Scientist: The target is a toxin from Pseudomonadota, possibly just one domain: MKGYVLSKAAVADLDDIWDYTFDNWGQEQADRYVNDIRKACEALGLGQRSGRPIDDIWPGLFKLAINSHFLFYRALEDGRAGIVRILHKRMNVEARLGDTPLH

The starting binder is an antibody Fv: VH: EVQLVESGGGLVQPGGSLRLSCAASGFDDDIYFMHWVRQAPGKGLEWVASIKLNRDRTYYADSVKGRFTISADTSKNTAYLQMNSLRAEDTAVYYCARGTFTLFGTSRMYFQYWGQGTLVTVSS VL: DIQMTQSPSSLSASVGDRVTITCRASQSVGNNLAWYQQKPGKAPKLLIYSASSLQSGVPSRFSGSRSGTDFTLTISSLQPEDFATYYCQQYDVVPFTFGQGTKVEIK

Here is the predicted structure of the unmutated complex.
């Protein structure tokens, strides 16, 4: 029962989140914040949480709020949640998703 | 076998420059953090600099900021410490050390693996 | 900067003794504390990470604990090979800082 997979872009987003949090608040806070994101990814994969569809921007894409960020994901054919991006809530989401290579 | 091998130490006059290398081998995982830690003769350990290899993100002790530059060549799994404007108090054995990266883990910044050290002597 | 105050600076003990080394952080570092062993002429070796987690290959006579900003390294039954200097190190915030070390001598 596997719930999720991260895209390369989502891995890079997560790494940026850790670095920013570490630089400002140290390792304990950075690890906690990233662990909260991991728990949200696991909950999506288990079907315990679901995001809101954003088909008006990107057909088949969903977003889930977690702390100060959104997880953007799609349902994969194998039943996993494919995490596409992890973006701060104040970013221009349409521009950032438009720049993302989805393949 | 996991190895970190420092090189480039030696005798240099105050105000001089020296470049240290740390070559890593035998690791099965990606190396994301490399560190330099020094130990003056008869003294304790002092952290000097760190680099996150995939981001070229760097961190320095105040005692070396503006004089030392840490860098890396990820294709060679090698970190470097360029030391300029050297002072007598920079005399030490310089160790390189490696942290471990896990995407969701907590073990990024402690020094899991250490090299044998290379001696830098700054003397007139 | 976070200062790490380590005590004692040195101690002498007999084989079989229980040895305790203390390290105090000047502010909270959570569990982001490591303990290292260094033998004369050698590089340091990691013993404990995350305050209490034993590094692979380290004998179980070594243990670490935390109470607030106070950290303790314990050797439950000192062995001849444990003659060394021991350092604590916080790795929560830059600059990463070490205690001054504790030299353990075997009587």

How does it sit?

Colleague: Every structure and outcome here is predicted, not measured. H: and L: mark the binder's heavy and light chains, each numbered sequentially; unprefixed residues are the target's.

The site is mostly helical. In CDR-H2, H:Lys52, H:Arg55 and H:Arg57 form salt bridges along an acidic strip of Asp15, Asp16, Asp19 and Asp23. CDR-H3 covers hydrophobic residues including Leu14, Trp18 and Val34, while the light chain meets Phe22, Gln27 and Glu28. I'll call the best design at each point the parent.

Scientist: Any binding benefit from H:Ser107Tyr/H:Arg108Glu?

Colleague: None; it's a predicted liability. In CDR-H3, the tyrosine reaches Asp15 and Trp18. The glutamate hydrogen-bonds to Gln27 but gives up arginine's Trp18 contact and sits near Asp31, where repulsion may offset the gains.

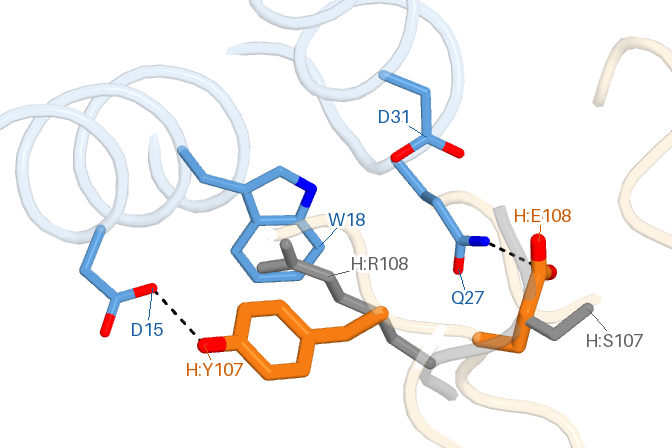
H:Ser107Tyr/H:Arg108Glu near Asp15, Trp18, Gln27 and Asp31, old binder overlaid on the new pose, with old side chains gray, new ones orange and target residues blue. Dashes in these pictures mark polar contacts in a single prediction; the text counts only contacts that most of the models share.

Scientist: Suppose H:Phe104Lys/L:Asp92Glu were present. Would this be a poorer binder?

Colleague: No, it's predicted to be about as good. The lysine abandons phenylalanine's packing against Leu6, Leu14, Val34 and Arg38. In CDR-L3, glutamate adds Gly26 contact but remains a negative charge beside Glu28. The parent stays.

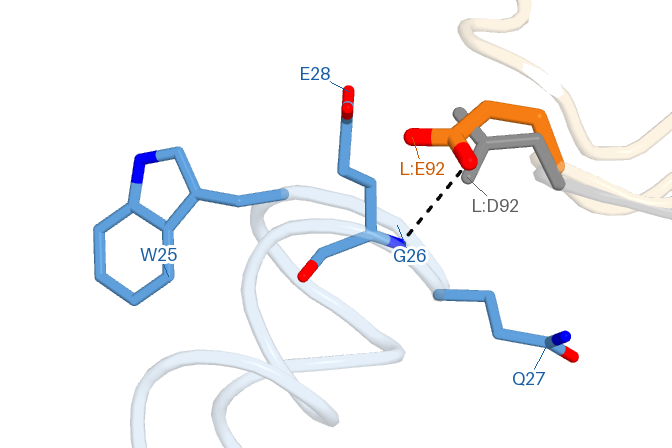
L:Asp92Glu beside Gly26, Gln27 and Glu28.

Scientist: Does H:Lys52His/H:Arg108Leu improve recognition?

Colleague: No, predicted recognition worsens sharply. The lysine paired with Asp15 and Asp19, and the arginine lay against Trp18. The mutant cannot be placed reliably, so no new contacts explain the drop.

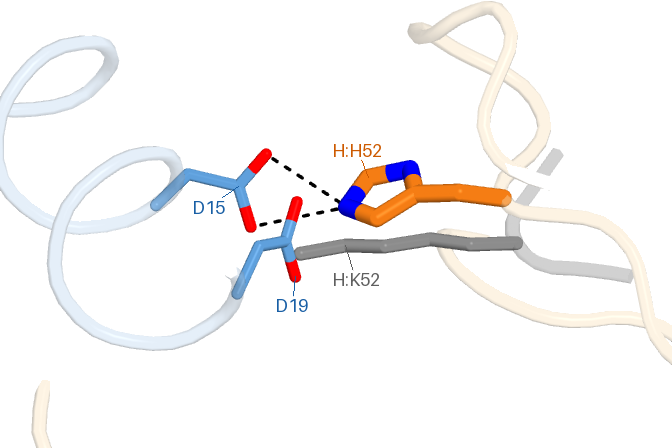
H:Lys52His with Asp15 and Asp19.

Scientist: Should H:Phe33Lys/H:Arg108Phe go into affinity maturation?

Colleague: No; it seems to undermine modelled binding severely. Both original residues, in CDR-H1 and CDR-H3, touch Trp18. Disturbing that ring's surroundings may be costly, but the mutant's pose is too uncertain to tell.

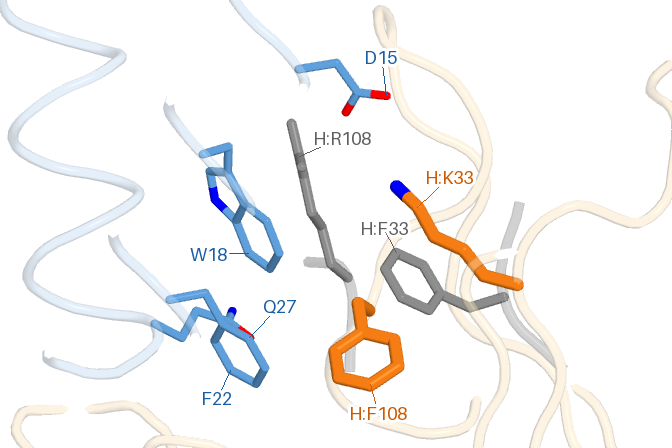
H:Phe33Lys/H:Arg108Phe overlaid on the parent's pose, near Asp15, Trp18, Phe22 and Gln27.

Scientist: Any benefit from H:Phe104Ser/H:Arg108Ser?

Colleague: None; weaker binding is predicted. Neither serine keeps a steady hold on the target. They are probably too small to replace the packing around Leu14 and Trp18.

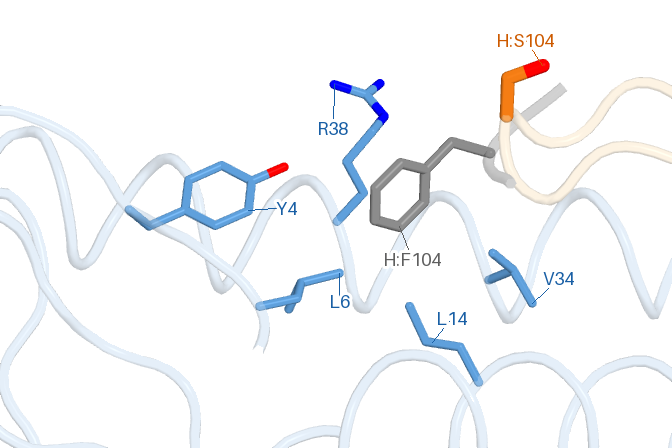
H:Phe104Ser with Leu6, Leu14, Val34 and Arg38.

Scientist: Would H:Leu103Ala/L:Asn32Gln make a poorer binder?

Colleague: No, the prediction is about level, so the parent stays. Alanine loses leucine's contact with Val11 and Leu14, while the longer glutamine in CDR-L1 keeps Gln27 and hydrogen-bonds to Glu28. The effects may cancel.

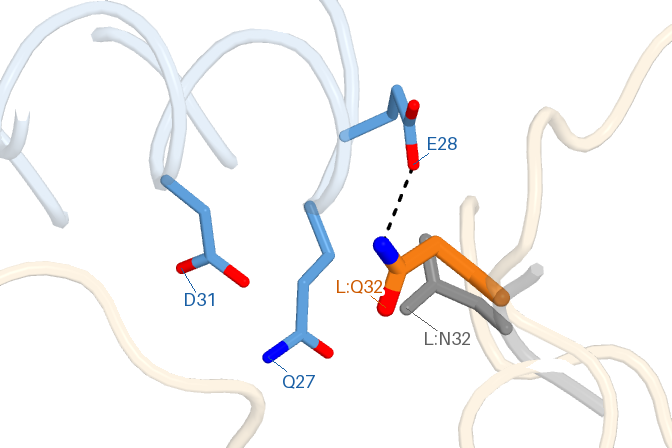
L:Asn32Gln with Gln27, Glu28 and Asp31.

Scientist: Does H:Ile31Arg/H:Arg57Lys improve recognition?

Colleague: Yes, predicted recognition improves, and this becomes the parent. In CDR-H1, isoleucine had no stable contact, whereas arginine forms a salt bridge with Asp15. H:Lys57 preserves the Asp23 bridge. H:Lys52 and H:Arg55 give up their Asp15 bridges, and the latter gains Asp19. Another positive charge plausibly suits the acidic strip, though neither substitution is tested alone.

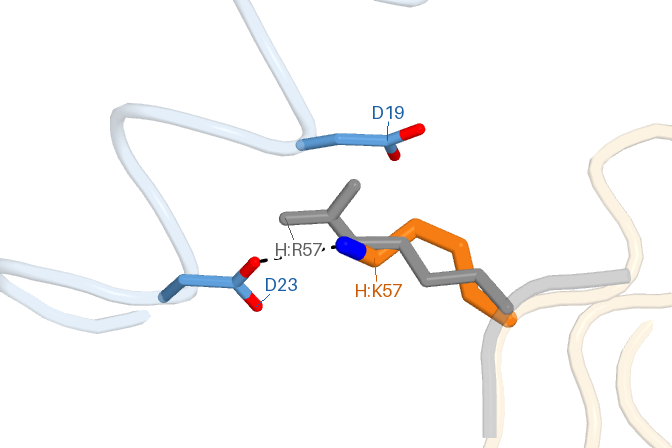
H:Arg57Lys with Asp19 and Asp23.

Scientist: Should H:Phe101Tyr/L:Asp92Gln go into affinity maturation?

Colleague: Yes; it seems to boost predicted binding, and both join the parent. Glutamine keeps the hydrogen bonds to the Gln27 and Glu28 backbone, adds Gly26 packing and removes a negative charge beside Glu28. The CDR-H3 tyrosine only grazes Asp15, where phenylalanine had no steady contact. Relieved repulsion is a reasonable explanation, but the credit belongs to the pair.

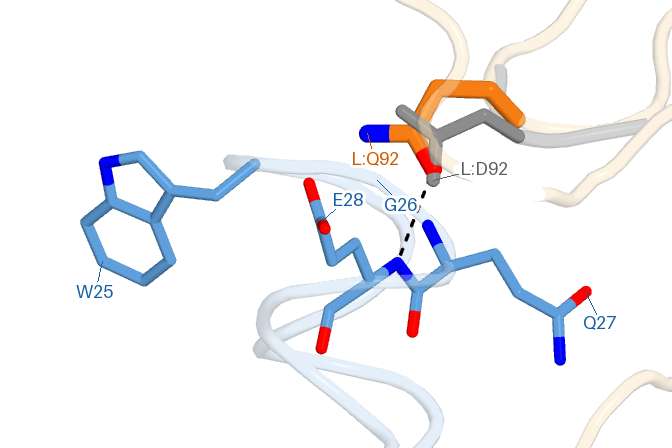
L:Asp92Gln beside Gly26, Gln27 and Glu28.

Scientist: Any benefit from H:Phe104Asp/H:Ser107Tyr?

Colleague: No predicted benefit, no harm; the parent stays. Aspartate trades hydrophobic packing for a salt bridge with Arg38. Tyrosine engages Asp15 and Trp18, while H:Leu103 and H:Arg108 lose packing. It looks like an even exchange.

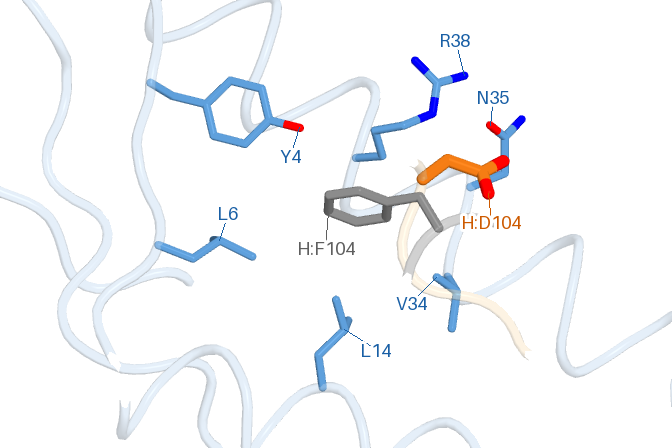
H:Phe104Asp with Leu6, Leu14, Val34 and Arg38.

Scientist: Suppose H:Arg108Tyr/L:Gly30Tyr were present. Would binding suffer?

Colleague: No, it's computed to be about as good, leaving the parent in place. H:Tyr108 loses arginine's contacts with Trp18 and Gln27. L:Tyr30 rests against Glu28, which glycine only brushed, and may compensate.

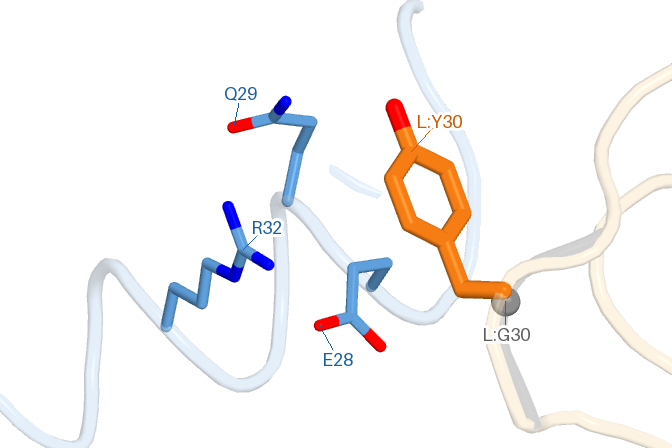
L:Gly30Tyr with Glu28, Gln29 and Arg32.

Scientist: Does H:Thr106Tyr/H:Arg108Gln improve recognition?

Colleague: No, modelled recognition worsens. The tyrosine exchanges threonine's Asp31 contact for hydrogen bonds to Asn35 and Arg38. The glutamine lets go of Trp18 and Gln27, and H:Leu103 leaves Val11 and Leu14. The loop's new contacts apparently fail to repay these losses.

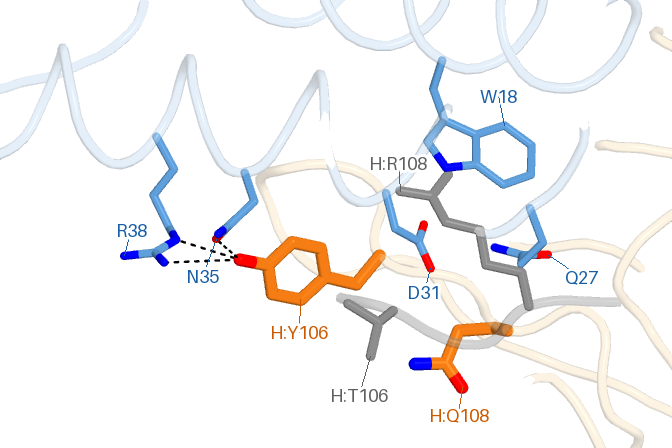
H:Thr106Tyr/H:Arg108Gln with Trp18, Gln27, Asp31, Asn35 and Arg38.

Scientist: Should H:Phe104Leu/H:Arg108Tyr go into affinity maturation?

Colleague: No; it's expected to undermine binding. Leucine keeps Leu6 and Arg38 but misses Leu14 and Val34, and tyrosine merely skims Gln27 and Asp31. That same tyrosine is tolerated alongside L:Gly30Tyr, so the accompanying substitution seems to matter.

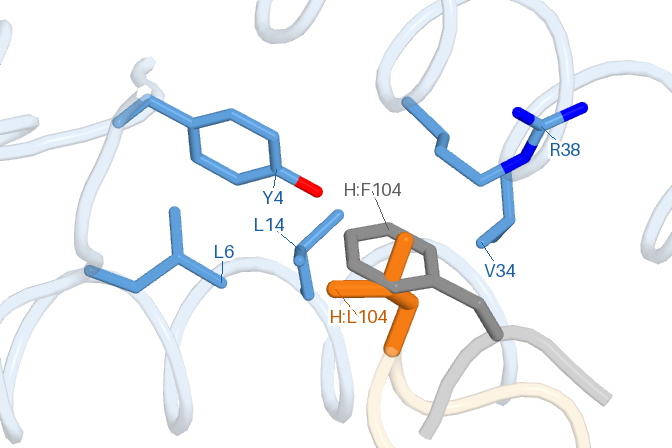
H:Phe104Leu with Leu6, Leu14, Val34 and Arg38.

Scientist: Any benefit from H:Phe104Gln/H:Ser107Tyr?

Colleague: Neither benefit nor harm is predicted, and the parent stays. Glutamine retains only faint contact where phenylalanine nestled. Tyrosine replaces serine's backbone bond to Asp31 with one to Gln27 and again reaches Asp15 and Trp18, perhaps making up the difference.

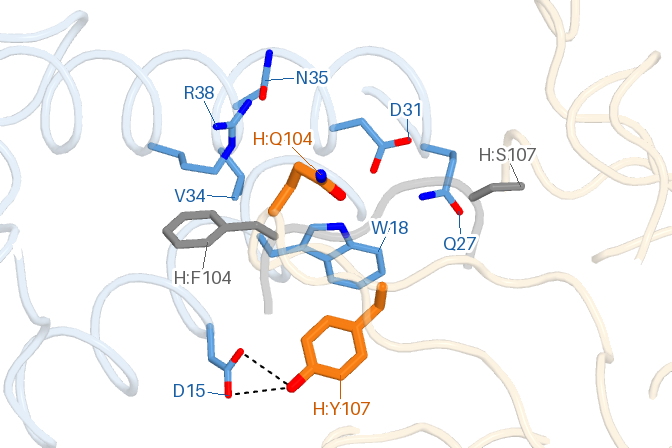
H:Phe104Gln/H:Ser107Tyr with Asp15, Trp18, Gln27, Val34 and Arg38.

Scientist: Would H:Lys57Ser/L:Gly30Ala make a poorer binder?

Colleague: Yes, a poorer one by prediction. Short, neutral serine loses the salt bridge to Asp23. Alanine's contact with Glu28 and added packing on Trp18 elsewhere apparently cannot replace it.

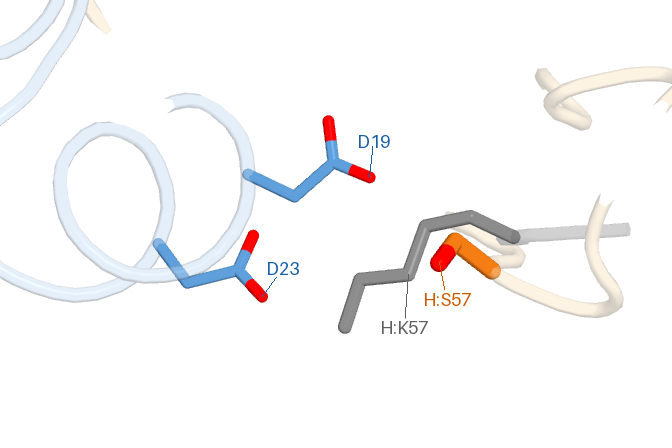
H:Lys57Ser with Asp19 and Asp23.

Scientist: Does H:Lys57Asp/H:Ser107Ile improve recognition?

Colleague: No, predicted recognition is far worse. Aspartate loses the Asp23 bridge and puts a negative charge near Asp19. Isoleucine gains Trp18, but H:Leu103 loses its packing. Charge reversal against the acidic strip is the likeliest cause, though it isn't isolated.

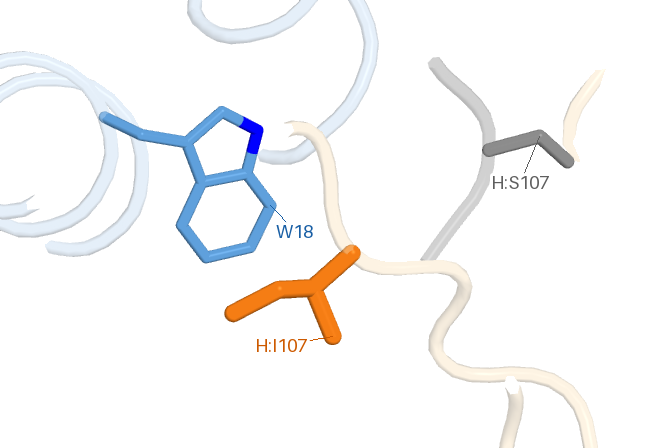
H:Ser107Ile beside Trp18, with the old binder overlaid on the new pose.

Scientist: Should H:Lys52Ile/H:Thr106Ala go into affinity maturation?

Colleague: Optional; modelled binding seems unaffected, so the parent stays. Isoleucine loses the Asp19 salt bridge, while alanine still touches Asp31. H:Arg55 moves its bridge from Asp16 to Asp15 and leans on Asp19, possibly cushioning the loss.

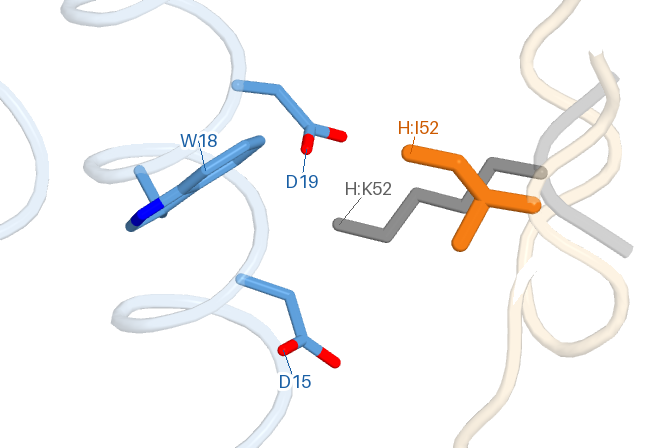
H:Lys52Ile with Asp15, Trp18 and Asp19.

Scientist: Any benefit from H:Tyr59Pro/H:Gly105Ala?

Colleague: None; it's a predicted liability. Proline removes the CDR-H2 tyrosine's packing against Phe22 and its hydrogen bond to Asp23. Alanine loses glycine's slight touch on Asp31. Either could also strain the backbone.

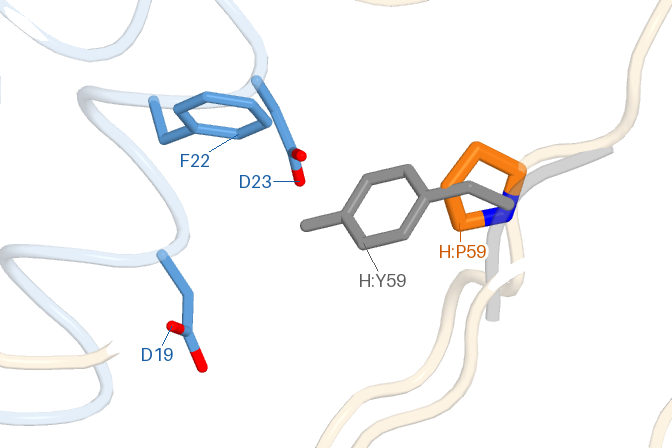
H:Tyr59Pro with Asp19, Phe22 and Asp23.

Scientist: Suppose H:Lys52Tyr/H:Asn54Gln were present. Would binding suffer?

Colleague: Yes, it's predicted to be much poorer. Tyrosine swaps the Asp19 salt bridge for a hydrogen bond to Asp15, and glutamine loses asparagine's marginal Asp15 contact. The H:Lys52Ile mutant tolerates losing that bridge, so the contacts don't explain a drop this large.

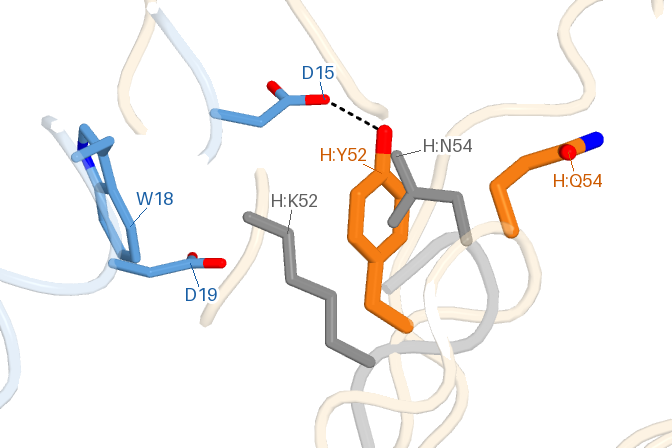
H:Lys52Tyr/H:Asn54Gln with Asp15, Trp18 and Asp19.

Scientist: Which design comes out best?

Colleague: The one carrying H:Ile31Arg/H:Arg57Lys/H:Phe101Tyr/L:Asp92Gln. It is predicted to bind far better than the start, with a confidently modelled interface.

Its sequence is: VH: EVQLVESGGGLVQPGGSLRLSCAASGFDDDRYFMHWVRQAPGKGLEWVASIKLNRDKTYYADSVKGRFTISADTSKNTAYLQMNSLRAEDTAVYYCARGTYTLFGTSRMYFQYWGQGTLVTVSS VL: DIQMTQSPSSLSASVGDRVTITCRASQSVGNNLAWYQQKPGKAPKLLIYSASSLQSGVPSRFSGSRSGTDFTLTISSLQPEDFATYYCQQYQVVPFTFGQGTKVEIK

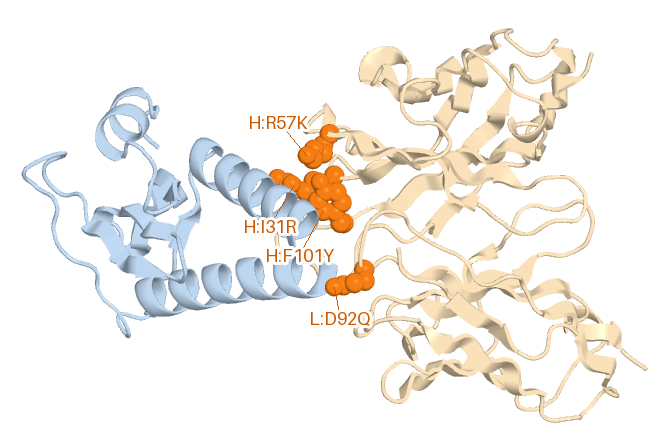
The final complex, with the target pale blue, the binder pale orange and side chains that differ from the start as orange spheres.

Scientist: What does this target want from a binder?

Colleague: The substitutions all come in pairs, so single-position lessons are inferences. The predictions favor positive side chains along the acidic strip: H:Arg31 at Asp15, H:Arg55 at Asp16 and H:Lys57 at Asp23. H:Lys52 pairs with Asp19, although isoleucine can be tolerated there. They also favor aromatic H:Tyr59 against Phe22, and neutral, polar L:Gln92 beside Glu28 together with H:Tyr101.

In CDR-H3, the long side chain of H:Arg108 against Trp18 is the safer choice, since most mutants replacing it fare worse. H:Leu103 and H:Phe104 cover the hydrophobic patch, but seem replaceable when H:Arg108 stays and other contacts are gained.

The predictions argue against removing or reversing the charge of H:Lys57, placing acidic side chains beside the target's own, and replacing H:Phe104 and H:Arg108 together. Histidine or tyrosine in place of H:Lys52, and proline in place of H:Tyr59, also look risky.